User: How does this antibody Fv sit on its target, the phosphocarrier protein HPr from Planctomycetaceae?

Target: MQESVCRQNVTVKMKQGLHLRPISEIVRISRNYACDFKISNGSRSGNAKEIYDLLELKAMPETELVLEANGDDANKLIEEIVSFFESGYKKFEETIDPSD

Starting design: VH: EVQLVESGGGLVQPGGSLRLSCAASGFTLTGPIMHWVRQAPGKGLEWVASIFPSANYKYYADSVKGRFTISADTSKNTAYLQMNSLRAEDTAVYYCARDGRKGFIEYWGQGTLVTVSS VL: DIQMTQSPSSLSASVGDRVTITCRASQSIDDSLAWYQQKPGKAPKLLIYSDSNLYSGVPSRFSGSRSGTDFTLTISSLQPEDFATYYCQQYLIIPWTFGQGTKVEIK

Folding the sequences together gives this model.
């Protein structure tokens, strides 16, 4: 019997912070795995399978987040999410919003 | 009682601008994601833009990106859609909508008609 | 982007009929599917969220189900007030997308 607990730190590199479009992709990835997955921004934390939980992190650019996954395939889930924060996020980067 | 009241629609020439307003009552605008959804005459529903006012997160459909701007004024409990460089294909009823805390739309306003025609 | 393909585009039915409308997602959306009813000149209204949860105040003759990426709205015994256009919507992946609609008409 083996429990998997995986914990990693990531940095929010999105220029608009952890906004709706990257959150949508994180949720999609997370829901492919049965394990529990939590993301924390200091004292704020949320279930990474729920859009509003991630929105309420209110993570600004350059914020360090803590990823915690527990259960089967937690390592693989964390690897996929870390890859998203390191590079995969770029295709979700907004390039035009002149009134921001 | 939750209410969403849109205003600001009308007739405008191509290339023109309009600002739509969505006055919200029965809740604080900072809590939920707010959406604009449009419906061209005789056609289906198309999502246009969303805002999470608490963090000022905004997102737009590709068809309006660069031309439309969603915003919120929490002191007036009102969301806005600034529409610039309007085209004939933007002709639609525009609905303001409140998210039901999971991404589905729980409440819809009555809609305001925007007609873009010479 | 996720395409929602709704069928049929229209149907004719009599009061009392069992009506089934389907909606297919182009990729997995888990249970993140809502159904809306829209009558002419009116805003849509929510019927079902999370593929099968009946929204408050919606009659129990409405039900939703899922098999993989295929979603079904069922009206068990059609009533006169149910003649309307029905839309599905996915809300897992931005941009949120709607099916093209199914018009339910009196036979």

Reply: All structures and outcomes here are computed, and none has been checked by experiment. Numbering is sequential along each chain; H: and L: mark the binder's heavy and light chains, and target residues have no prefix.

The heavy chain covers the target's helical Y52 and L55 through H:I33, H:F52 and H:D99, while H:Y57 and H:Y59 lie along L18 to R21. The light chain meets the helix bearing S24, R28 and R31. Each round is compared with the parent, the best design so far.

User: Round 1 tries H:G103K in CDR-H3 and L:S32R in CDR-L1. The glycine has no lasting contact, and the serine hydrogen-bonds to R31. What happens?

Reply: Predicted affinity falls sharply, and the parent stays. No reliable placement emerges, so contacts cannot explain it. An arginine facing R31 may be repelled, but either mutation could be responsible.

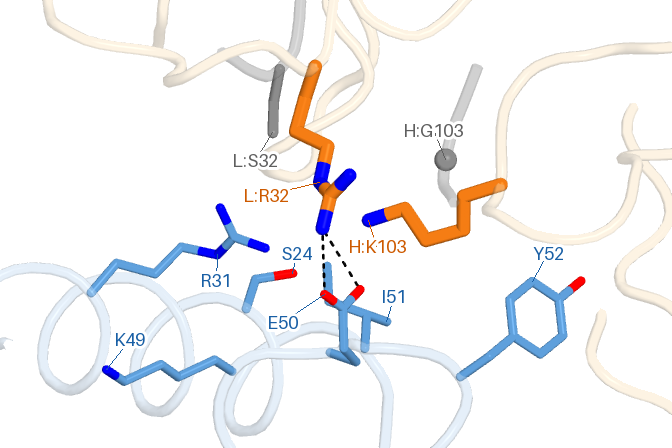
L:S32R and H:G103K near R31, E50 and I51, with old side chains gray, new ones orange and target residues blue. Each close-up shows one of several predicted models, with close polar atoms joined by dashes; some don't hold up in repeat predictions, and the text doesn't count them.

User: Round 2 pairs H:G103L with H:A55M in CDR-H2, where the alanine only grazes K58. How does that fare?

Reply: It is predicted to bind more tightly and becomes the parent. H:L103 reaches I51 and H:M55 rests against K58, although H:Y57 loses its hydrogen bond to the L18 backbone. Added nonpolar contact probably helps, but the credit cannot be divided.

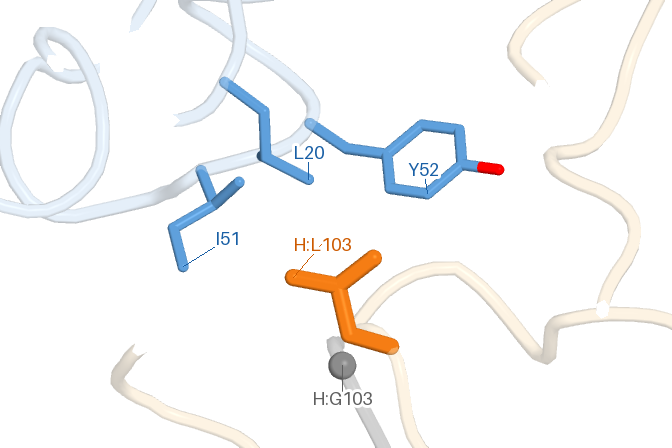
H:G103L beside L20, I51 and Y52.

User: Round 3 puts charges at those contacts with K58 and I51, through H:M55D and H:L103R. And the result?

Reply: It scores far below the parent and is dropped. The complex cannot be modelled with confidence. Both designs with a positive charge at H:103 fare badly, suggesting a nonpolar site, though each carries another mutation.

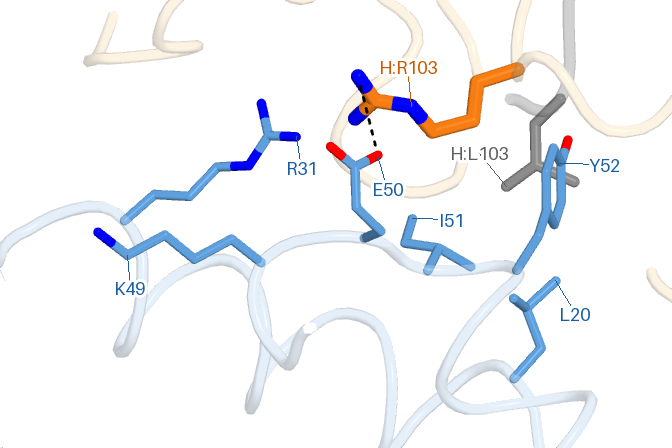
H:L103R near L20, E50, I51 and Y52.

User: What about H:Y57W in round 4? This CDR-H2 tyrosine lies against L18, H19 and L55.

Reply: Predicted affinity rises, so the tryptophan is carried forward. It keeps those contacts and hydrogen-bonds to the Q16 backbone. An aromatic ring with a hydrogen-bond donor seems well suited to this loop.

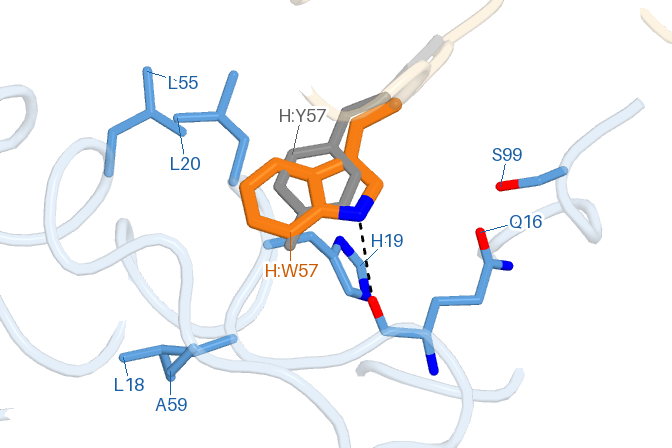
H:Y57W among Q16, L18, H19 and L55.

User: Round 5 is H:L103I, where the leucine now touches L20 and I51. Does branching matter?

Reply: The swap is predicted to be tolerated, without gain, so leucine stays. Isoleucine contacts I51 and Y52, while H:K102 loses a salt bridge to E50. Either nonpolar shape apparently serves.

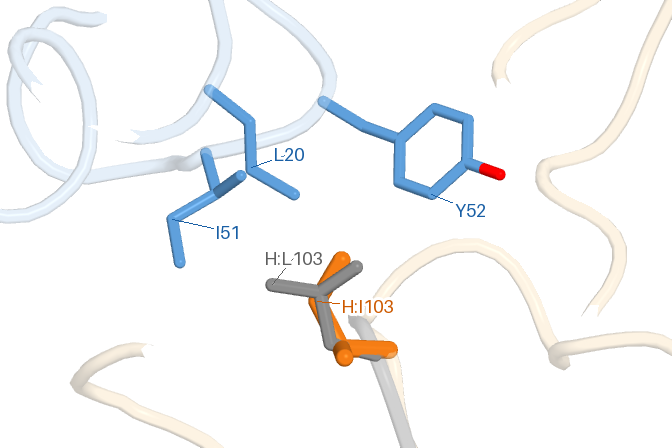
H:L103I with L20, I51 and Y52.

User: In round 6, H:W57L replaces the ring that meets Q16, L18, H19 and L55. What follows?

Reply: The design is predicted to bind more weakly and is set aside. Leucine touches only H19, and H:Y59 loses its hydrogen bond to that residue. A smaller side chain with no donor probably cannot span the site.

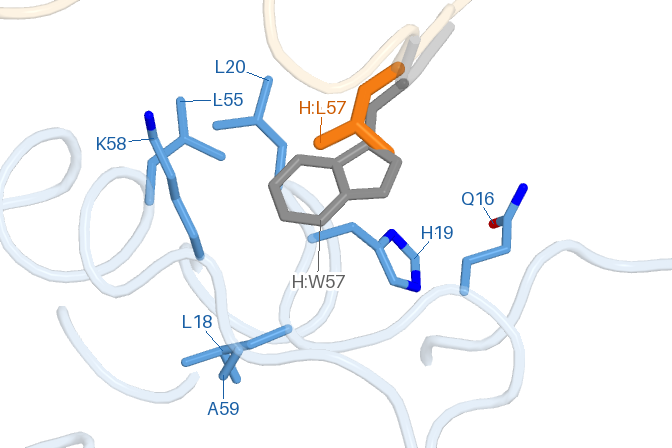
H:W57L near Q16, L18, H19 and L55.

User: Round 7 combines H:F52M and H:Y59I in CDR-H2. The phenylalanine touches L55, and the tyrosine hydrogen-bonds to H19 and the L20 backbone. What comes of it?

Reply: Predicted affinity holds about level, and the parent is kept. Methionine still meets L55, and isoleucine touches L20 and E94. New contacts from L:L92 to R31 and L:I94 to S24 may offset the lost hydrogen bonds.

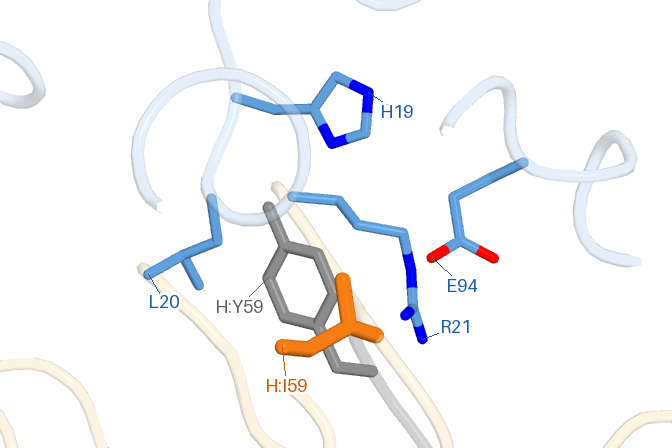
H:Y59I with H19, L20, R21 and E94.

User: Round 8 brings H:M55N and, in CDR-L3, L:I93V. The methionine rests on K58 and M60, the isoleucine on R28. How does it compare?

Reply: The pair is predicted to be severely damaging and is discarded. Asparagine keeps only K58, valine hardly reaches R28, and the hydrogen bonds from H:W57 to Q16 and H:Y59 to H19 disappear. Shortening both side chains may loosen the wider interface.

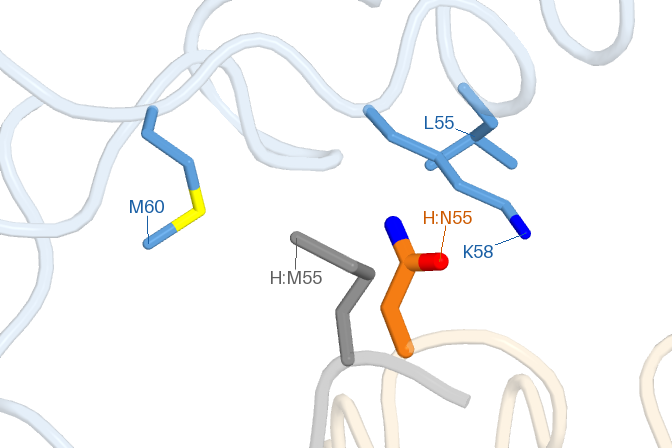
H:M55N beside L55, K58 and M60.

User: For round 9, H:F52Y changes the ring against L55, and L:D30F in CDR-L1 replaces a salt bridge to R31. What is predicted?

Reply: This scores above the parent, and both mutations are kept. H:Y52 still touches L55, while L:F30 lies against R28 and R31. Aromatic rings pair well with arginine, which could outweigh the salt bridge, though neither mutation is tested alone.

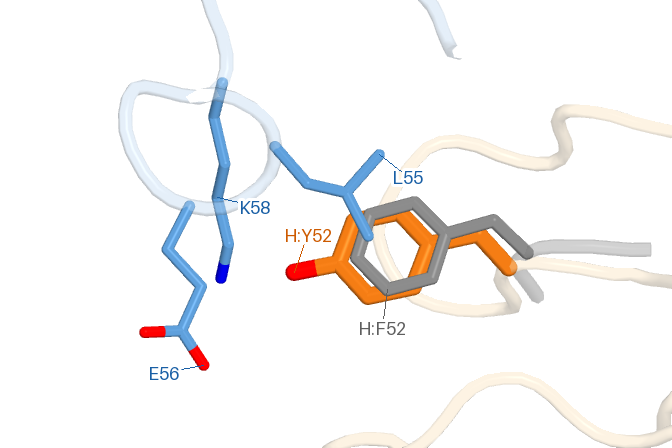
H:F52Y near L55, E56 and K58.

User: Round 10 tries H:R101I and L:I93L. The CDR-H3 arginine touches the target's Y52 and forms a salt bridge with E56; the isoleucine touches R28. What changes?

Reply: Together they are expected to hurt, so the parent stands. H:I101 only brushes Y52, and L:L93 meets S24 instead of R28. Losing the salt bridge and R28 contact plausibly outweighs the relief of H:K65 no longer sitting near the like-charged R21.

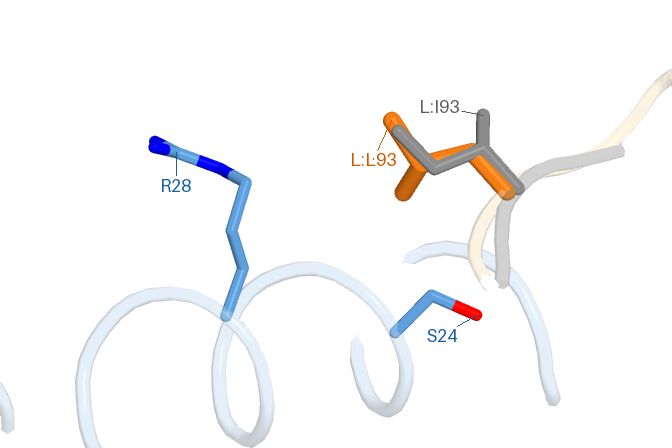
L:I93L with S24 and R28.

User: Round 11 is H:I33L in CDR-H1. The isoleucine contacts L20, Y52 and L55, and its backbone hydrogen-bonds to Y52. Any effect?

Reply: It scores about the same and is not adopted. Leucine gives up L20 but retains the rest, so that contact looks dispensable here.

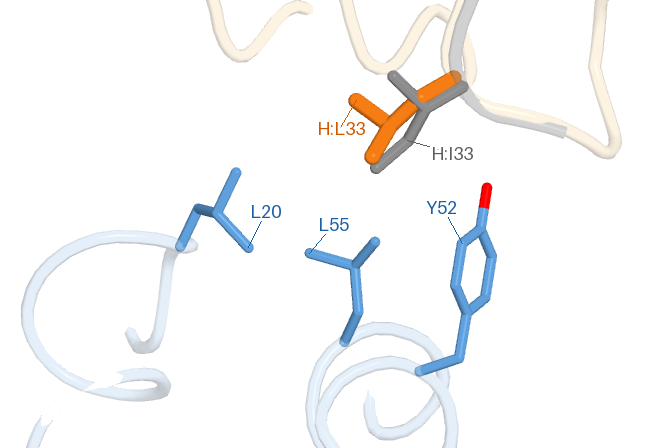
H:I33L among L20, Y52 and L55.

User: And H:P32D in round 12, at the neighbouring proline that skims the target's Y52?

Reply: Predicted affinity is essentially unchanged, and proline remains. Aspartate is just as peripheral, which may explain the tolerance. L:I93 gains S24, while H:I33 loses L20 and H:K102 its salt bridge to E50.

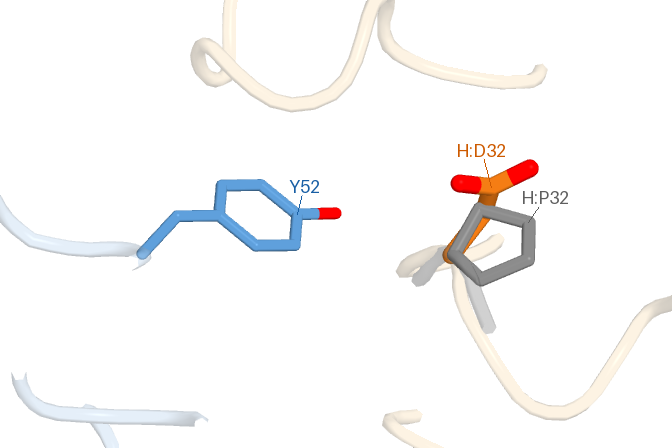
H:P32D beside the target's Y52.

User: Round 13 makes H:Y52K and L:I93F, at residues touching L55 and R28 respectively. Where does it land?

Reply: It scores level with the parent, which stays. Lysine barely reaches E56, and H:I33 loses its L55 contact and its backbone bond to Y52. Phenylalanine covers both S24 and R28, perhaps compensating.

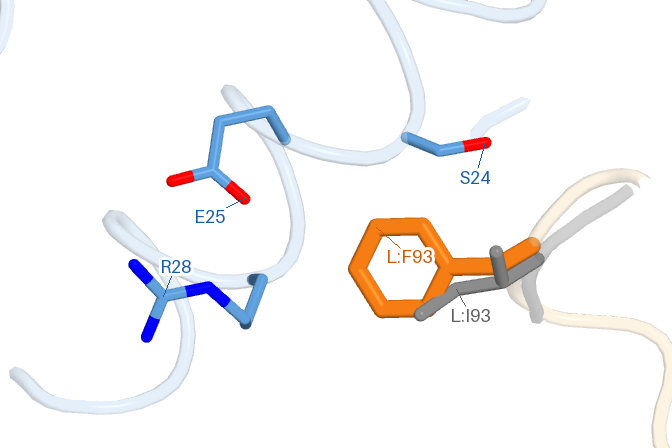
L:I93F near S24, E25 and R28.

User: Round 14 tries L:N53T in CDR-L2, where asparagine makes no persistent target contact. What does that do?

Reply: It is predicted to be neutral and is left out. Threonine makes no lasting contact either, as expected away from the interface.

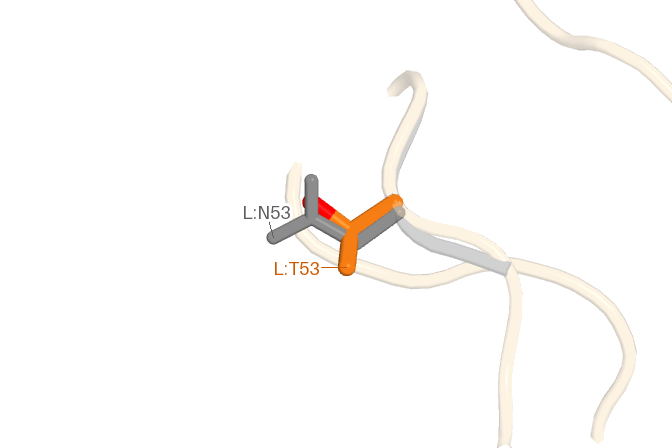
L:N53T, with no target residue close enough to draw.

User: Round 15 restores tyrosine with H:W57Y, where tryptophan engages Q16, L18, H19 and L55. How does it go?

Reply: Predicted affinity hardly moves, and tryptophan is retained. Tyrosine now makes the same contacts, including the Q16 hydrogen bond it lacked before round 4. That bond may matter more than which ring supplies it.

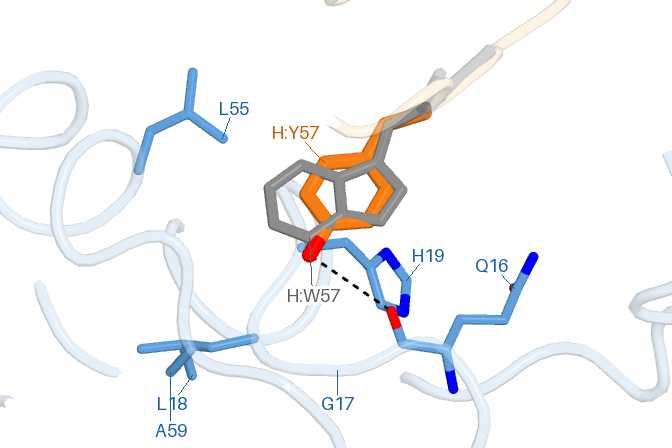
H:W57Y among Q16, L18, H19 and L55.

User: Round 16 pairs H:Y52H with H:S54Y in CDR-H2. The tyrosine contacts L55, and the serine now only grazes K58. What is the outcome?

Reply: It scores below the parent and is rejected. Histidine keeps L55 and the new tyrosine leans on K58, but H:R101 loses both the target's Y52 and its E56 salt bridge. As in round 10, that loss is a plausible cause.

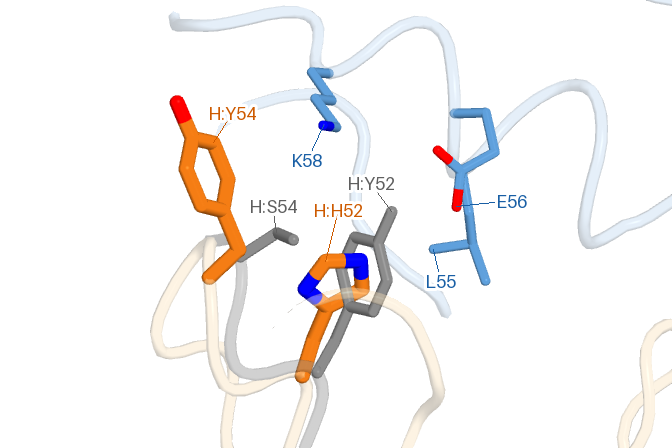
H:Y52H and H:S54Y near L55, E56 and K58.

User: Which design is best overall, and what does this target want?

Reply: The round 9 design, carrying H:F52Y, H:A55M, H:Y57W, H:G103L and L:D30F, scores far above the start, with a confidently modelled interface.

Final design: VH: EVQLVESGGGLVQPGGSLRLSCAASGFTLTGPIMHWVRQAPGKGLEWVASIYPSMNWKYYADSVKGRFTISADTSKNTAYLQMNSLRAEDTAVYYCARDGRKLFIEYWGQGTLVTVSS VL: DIQMTQSPSSLSASVGDRVTITCRASQSIFDSLAWYQQKPGKAPKLLIYSDSNLYSGVPSRFSGSRSGTDFTLTISSLQPEDFATYYCQQYLIIPWTFGQGTKVEIK

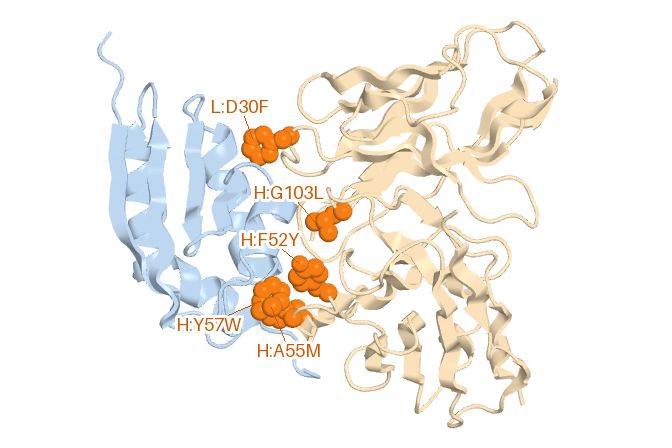
The final complex, with target pale blue, binder pale orange and side chains that differ from the start as orange spheres.

The predictions favor nonpolar coverage of the target's L20, I51, Y52 and L55, with leucine or isoleucine at H:33 and H:103. They favor an aromatic hydrogen-bond donor at H:57 for the Q16 to H19 loop, and H:R101 paired with E56. Methionine at H:55 against K58 and M60, phenylalanine at L:30 against R28 and R31, and a side chain at L:93 that reaches R28 also look favorable, though the evidence comes from paired mutations. H:32 and L:53 offer no predicted gain from the swaps tried.

They argue against leucine at H:57 and, less certainly, against positive charge at H:103 or L:32, short polar side chains at H:55, and changes that separate H:R101 from E56.